# Minibinder edits against a YCII-related domain-containing protein

The target was a YCII-related domain-containing protein from Actinomycetes.

Target sequence: MYFVATGTITHPDEIGPHMPEEIRVLDELREQGVVKEVFRLAVGSGVINILEAGSLEEARAHLGRLPFVALGFMNFEYAEVARLQPSRDR

Starting binder sequence: SPERTAKTTLIYFQIFEGVINTMSQPAFVKLFGYMEDLVDKMLDDGNIDAAQELLDIAEELFRERKGLSPETAKEAKEIMERVREKIEKKRAES

Computed backbone of the complex, before any changes:
Amino acid sequence: MYFVATGTITHPDEIGPHMPEEIRVLDELREQGVVKEVFRLAVGSGVINILEAGSLEEARAHLGRLPFVALGFMNFEYAEVARLQPSRDR
Amino acid sequence: SPERTAKTTLIYFQIFEGVINTMSQPAFVKLFGYMEDLVDKMLDDGNIDAAQELLDIAEELFRERKGLSPETAKEAKEIMERVREKIEKKRAES
Repeated sequence: MYFVATGTITHPDEIGPHMPEEIRVLDELREQGVVKEVFRLAVGSGVINILEAGSLEEARAHLGRLPFVALGFMNFEYAEVARLQPSRDR
Repeated sequence: SPERTAKTTLIYFQIFEGVINTMSQPAFVKLFGYMEDLVDKMLDDGNIDAAQELLDIAEELFRERKGLSPETAKEAKEIMERVREKIEKKRAES
């Protein structure tokens, strides 16, 4: 299953000291294939993660391991998405 | 692996572009201190190109940040110049 997680950094002054652990956990999630892509909104504030997980609860548990989420400095909202398949090629 | 960790580091620093103008000036300077620490680690691991990419992101953050006091701007510039010199030195040794 695929998910789009839209994140907001709510405490930008508090996140710096947690960068080393945040990087380590995200690196593990990318290596495991859970976090497929990370985007920043080009205009405005926001972070978008593309996730693959077995359920919404599993996706929440994965991102909940990130210190920014666990400490309440960043929040995610989730939408389950499906990959569109192209029509058969001519 | 050190290359994968370097790439993840670059991703996270790009996230700051979305919040750079909401950070306090002390937090902004601390962020540049963390950037230098991470460059030092990348250079120790031999990841010179990743260190350069991280500096490039920090320079973009600096250009996007508005309203810095002259003192804060000077501190951030000194950090970036120090980092640039470290990268140039490491590249000359390779």

All structures and binding effects described here were computed rather than measured.

## 1. Mutant I11E

The model suggested that I11E left affinity for the target higher than before. Ile11, in the binder's first helix, had rested against target Val38, whereas Glu11 formed a salt bridge with target Arg30. The charge pair was probably worth more than the hydrophobic contact it replaced. This mutant became the parent sequence, the basis for further edits and comparisons.

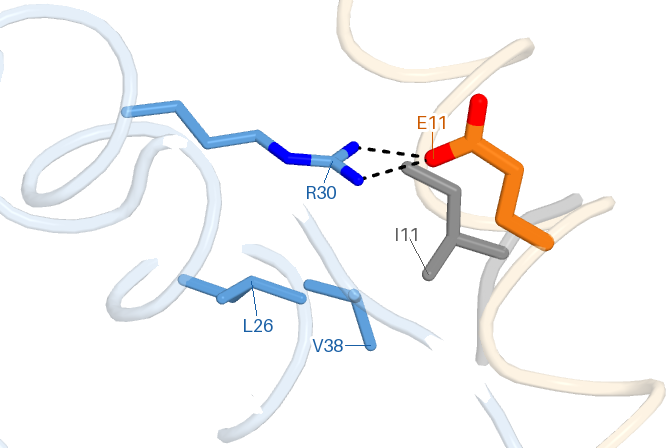
I11E with target Leu26, Arg30 and Val38; in all close-ups the old side chain is gray, the new one orange and target residues blue. The close-ups each come from a single predicted structure, whose polar contacts are dashed; the text follows the consensus of the predictions, so the two can differ.

## 2. Mutant F13R

Compared with the parent sequence, the F13R mutant was predicted to bind far more weakly. Phe13, in the first helix, had lain against target Met19, and with arginine there the binder could not be placed reliably. A flexible, charged side chain was presumably a poor substitute for a ring on this nonpolar surface. The edit was dropped.

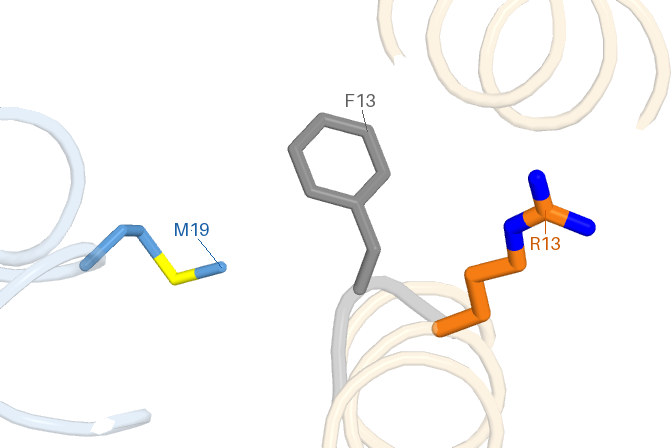
F13R with target Met19.

## 3. Mutant S1Y+S24E

Per the model, binding after S1Y+S24E moved downward. At the binder's N-terminus, Tyr1 grazed target Ile23, where serine had made no lasting contact. In the loop after the first helix, Glu24 kept a backbone hydrogen bond to target Asp13 but lost serine's additional one and brought two negative charges together. Repulsion was a plausible cause, although the edits were not separated. Neither was kept.

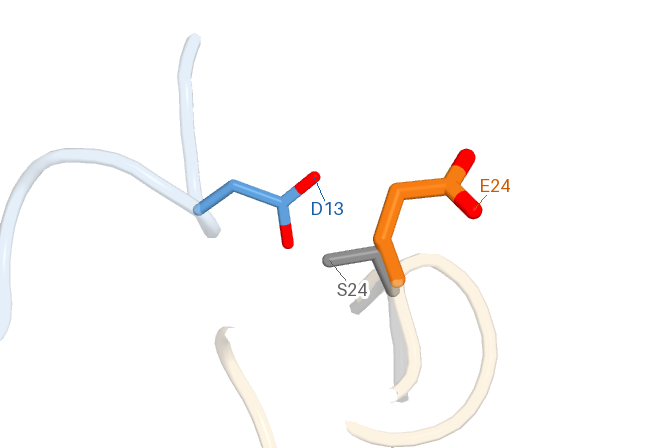
S24E with target Asp13.

## 4. Mutant F13Y+Q14T

The model indicated that F13Y+Q14T left affinity about where it was. Tyr13 met target Met19 only lightly, and its neighbor Thr14 brushed target Arg40 without the backbone hydrogen bond seen with Gln14. Binder Thr8 also lost contact with target Leu26. These losses carried no evident cost, perhaps because position 13 still held an uncharged aromatic ring. The parent sequence was retained.

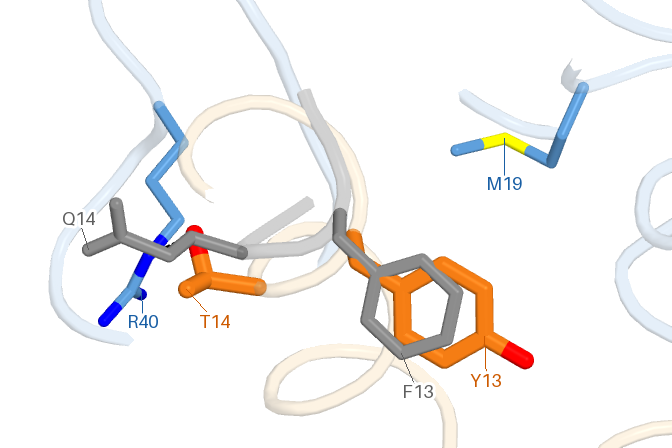
F13Y and Q14T with target Met19 and Arg40.

## 5. Mutant F13H+M23F

The F13H+M23F mutant bound far more weakly than the parent sequence in the prediction. Binder Phe13 had contacted target Met19, and Met23, in the loop, had skimmed target Pro12 and Asp13. The mutant gave no dependable binding arrangement. Histidine's smaller, more polar ring may have suited Met19 poorly, but the rigid bulk of Phe23 could also have been responsible. Both edits were discarded.

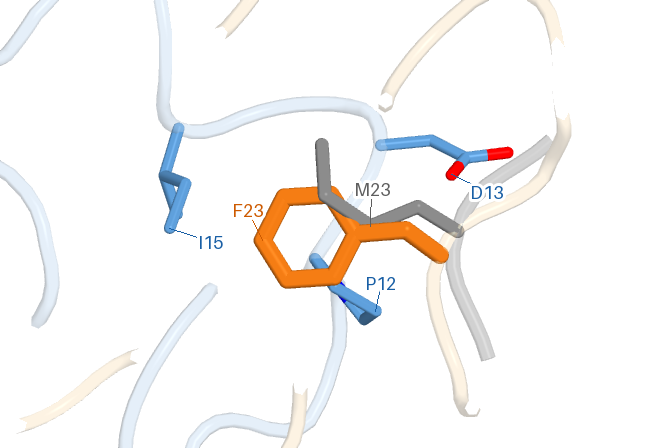
M23F with target Pro12, Asp13 and Ile15.

## 6. Mutant F16K

After F16K, modelled binding fell sharply. Phe16, in the first helix, had nestled against target Ile15 and Met19, and the model could not settle on a position for the lysine mutant. Removing the ring and introducing a charge beside two hydrophobic residues probably disrupted a central part of the interface. Phe16 stayed.

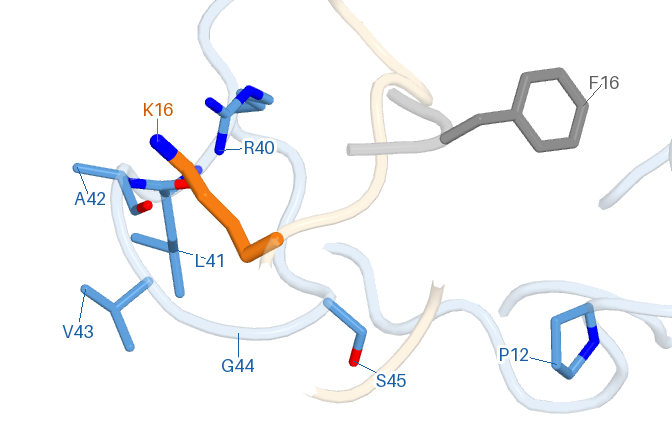
F16K, laid onto the earlier design's pose, with target Pro12, Arg40, Leu41, Ala42, Val43, Gly44 and Ser45.

## 7. Mutant T8E

The model suggested that T8E lowered affinity. Thr8, in the first helix, had touched target Ile23 and Leu26 while hydrogen bonding to target Asp27 and Arg30. Glu8 gained a salt bridge with Arg30, but gave up those interactions and sat against the like-charged Asp27. A small, neutral side chain with both a methyl and a hydroxyl apparently matched this mixed site better. The edit was not kept.

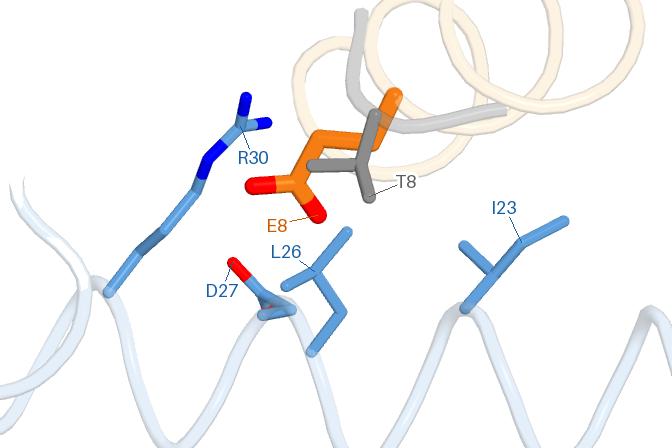
T8E with target Ile23, Leu26, Asp27 and Arg30.

## 8. Mutant E17I+Y34N

The E17I+Y34N mutant and the parent sequence were predicted to bind about equally. Ile17, in the first helix, still lay against target Arg40 but could not form glutamate's salt bridge. In the second helix, Asn34 exchanged tyrosine's contacts with target Gly16 and Pro17 for a hydrogen bond to the Gly16 backbone. Either both changes mattered little or their effects cancelled. Neither was carried forward.

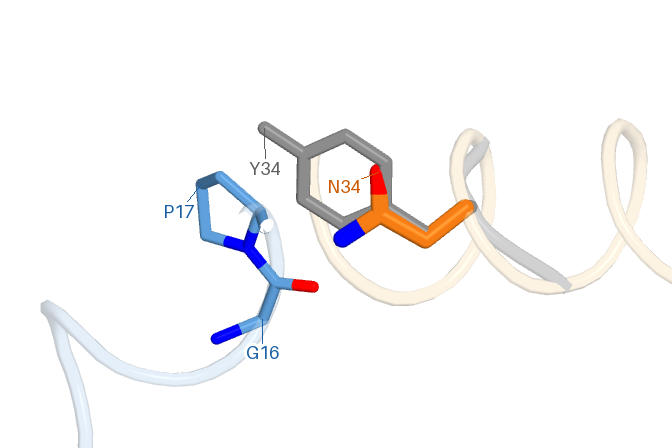
Y34N with target Gly16 and Pro17.

## 9. Mutant R4M+I15L

Per the model, binding after R4M+I15L moved upward. Both edits lay in the first helix. Arg4 had contacted target Asp27 and Glu31 but stood near the like-charged target Arg30; the neutral Met4 leaned on Asp27 and Arg30. Leu15 kept isoleucine's contact with target Val47 and traded target Ile9 for Arg40.

Relief of repulsion or a better fit of leucine could have explained the gain, although binder Lys7 now approached Arg30 with a positive charge of its own. Neither edit could be credited alone, and both entered the parent sequence.

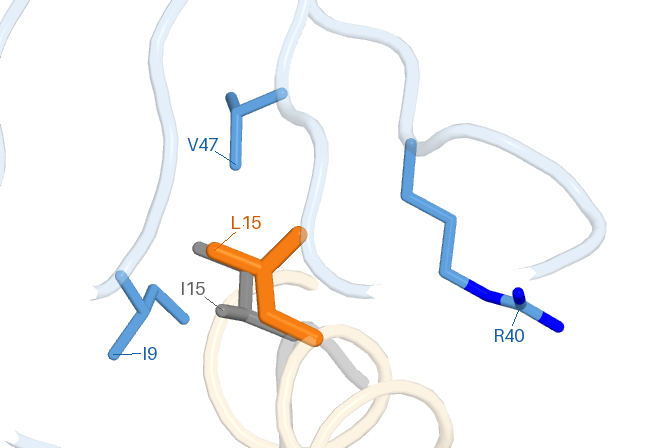
I15L with target Ile9, Arg40 and Val47.

## 10. Mutant Q14I+M23R

The model indicated that Q14I+M23R left affinity far lower than before. Binder Gln14 had made a backbone hydrogen bond to target Arg40, and binder Met23 had lightly touched target Pro12 and Asp13. No trustworthy complex emerged for the mutant, and these modest contacts did not explain so large a loss. Both mutants that replaced Met23 had fared badly, but each carried a second edit. The parent sequence stood.

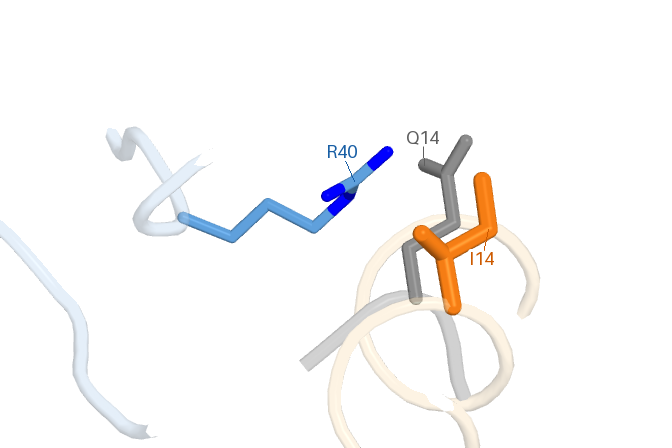
Q14I with target Arg40.

## 11. Mutant S24K

Set against the parent sequence, the S24K mutant was expected to bind about the same. Lys24 preserved the loop's backbone hydrogen bond to target Asp13 and rested against that residue, but lost serine's other hydrogen bond and formed no salt bridge. The hydroxyl therefore seemed dispensable, consistent with charge having contributed to the decline of the earlier Glu24 mutant. Ser24 was retained.

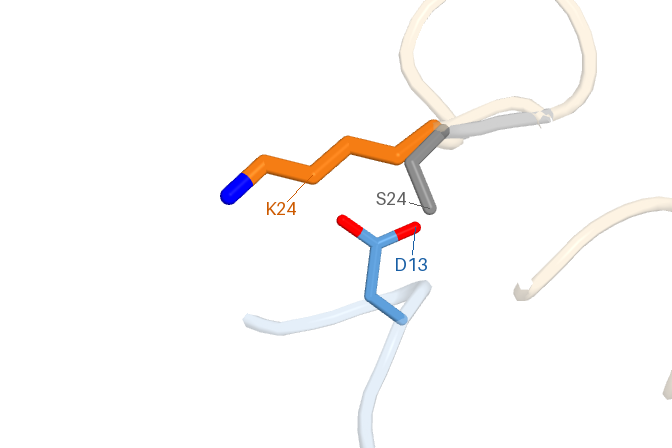
S24K with target Asp13.

## 12. Mutant L38F

After L38F, modelled binding rose sharply. Leu38, in the second helix, had made no persistent contact with the target, whereas Phe38 reached target Met19, Pro20 and Ile23. The larger, flat ring probably covered a hydrophobic patch that leucine could not, extending the surface already engaged by the first helix. The edit joined the parent sequence.

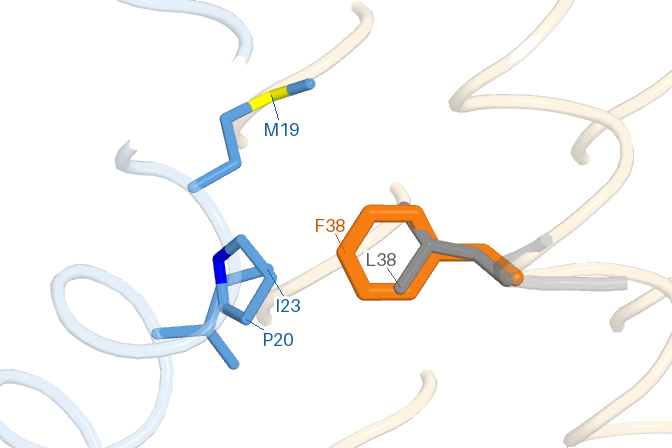
L38F with target Met19, Pro20 and Ile23.

## 13. Mutant T22E

The model suggested that T22E left affinity essentially unchanged. At the end of the first helix, threonine and glutamate alike made only glancing contact with target Pro12 and Asp13. The side chain was probably too peripheral for its new negative charge to matter, even near Asp13. The edit was not adopted.

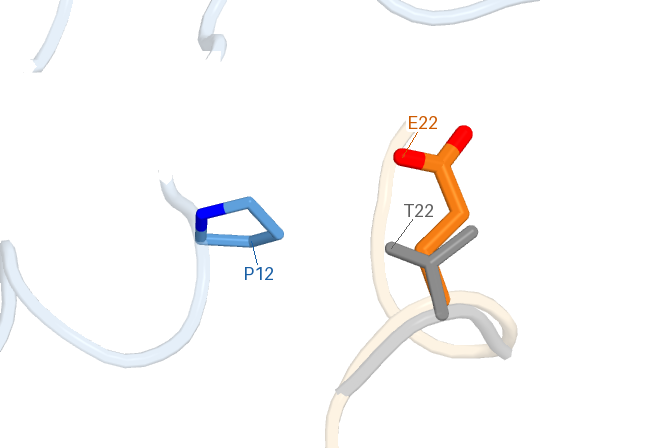
T22E with target Pro12.

## 14. Mutant E11D+L31Y

The E11D+L31Y mutant was predicted to bind more weakly than the parent sequence. Binder Asp11 kept the salt bridge with target Arg30. In the second helix, Leu31 had only grazed target Met19, while Tyr31 hydrogen bonded to the backbone of target Pro12 and Gly16 and pressed against target Ile15 and Gly16. Binder Tyr12 also gained contact with Met19.

The added contacts did not account for the decline. Aspartate's shorter reach or the cost of accommodating tyrosine may have contributed. Both edits were dropped.

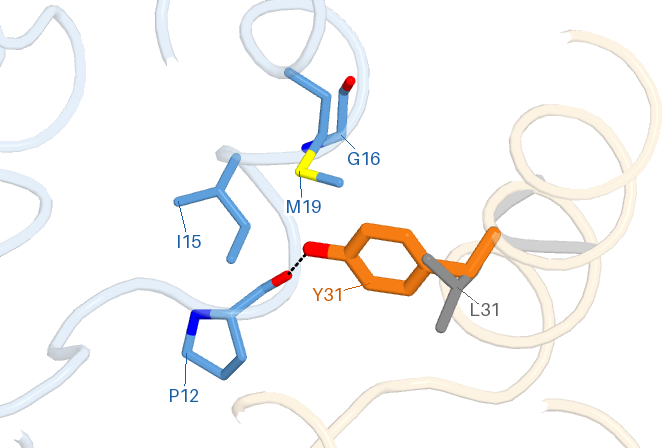
L31Y with target Pro12, Ile15, Gly16 and Met19.

## 15. Mutant E64R

Per the model, binding after E64R moved neither up nor down appreciably. Glu64, in the third helix, had no regular partner on the target. Arg64 brought a positive charge near target Arg40, while binder Met23 settled more closely against target Pro12. Any repulsion was apparently weak or offset. The parent sequence was unchanged.

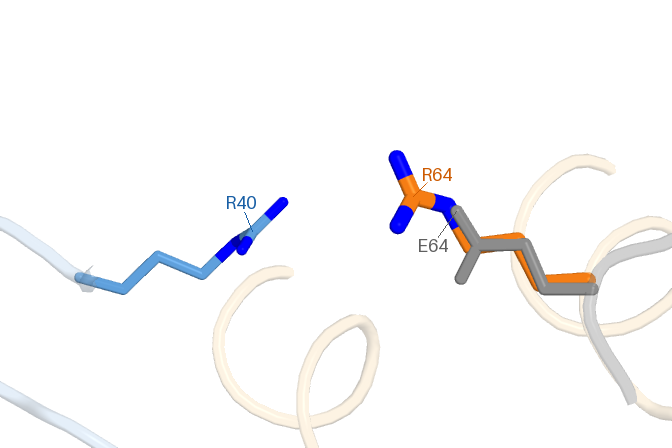
E64R with target Arg40.

## 16. Mutant T72S+R84K

The model indicated that T72S+R84K left affinity about where it was. Both positions lay in the binder's fourth helix and made no sustained contact with the target before or after editing. Conservative replacements away from the interface presumably had little means of affecting it. Neither was kept.

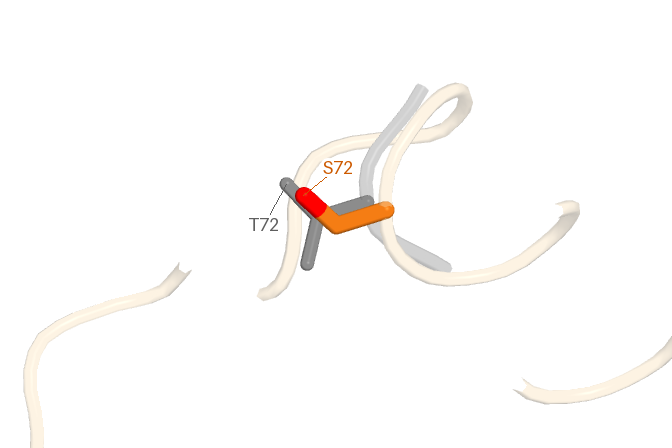
T72S, with no target residue close enough to be drawn.

## 17. Mutant G67N

The G67N mutant and the parent sequence bound about equally in the prediction. Position 67, in the loop between the binder's third and fourth helices, did not engage the target with either residue. Asparagine can adopt some of the backbone shapes favored by glycine, which may explain the tolerance. The edit was not carried forward.

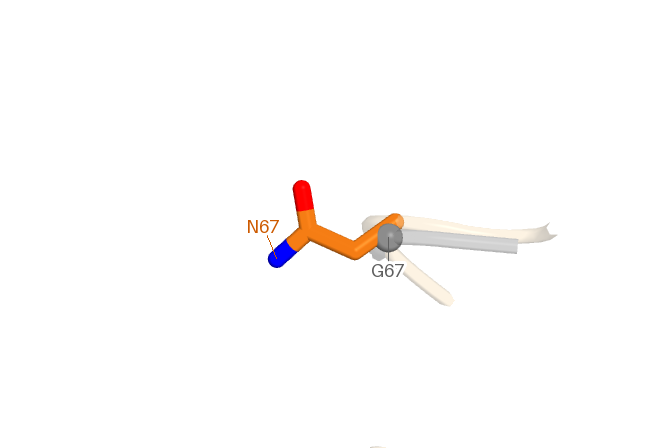
G67N, with no target residue close enough to be drawn.

## Final design

The best design came from mutant 12 and carried R4M+I11E+I15L+L38F. It was predicted to bind far better than the starting binder, with a confidently modelled interface.

Final binder sequence: SPEMTAKTTLEYFQLFEGVINTMSQPAFVKLFGYMEDFVDKMLDDGNIDAAQELLDIAEELFRERKGLSPETAKEAKEIMERVREKIEKKRAES

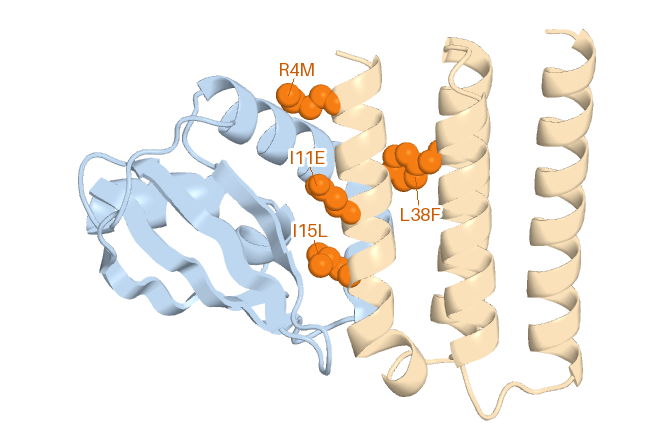
The whole final complex, with the target pale blue, the binder pale orange and the side chains that differ from the start as orange spheres.

## What the predictions favored

The predictions favored a hydrophobic interface carried by the binder's first helix and extended by its second. Aromatic residues covered the target surface around Ile15, Met19, Pro20 and Ile23: Phe13 and Phe16 were sensitive to positively charged replacements, and Phe38 gave the largest gain. Tyrosine was tolerated at position 13 in a double mutant. Binder Tyr12, never edited, contacted target Ile23, Leu26 and Phe68 and hydrogen bonded to target Glu22.

Near target Asp27 and Arg30, the favored binder residues were a small, neutral threonine at position 8 and a glutamate at position 11 to pair with Arg30. Neutral Met4 and aliphatic Leu15, the latter against target Val47, were favored as a pair. Serine or lysine at binder position 24 preserved the backbone hydrogen bond to target Asp13, and the salt bridge from binder Glu17 to target Arg40 appeared optional.

The predictions argued against positive charge at binder positions 13 and 16, glutamate at position 8 and, less certainly, glutamate at position 24 or replacement of Met23. The edits tried in the third and fourth helices and their connecting loop offered no predicted gain.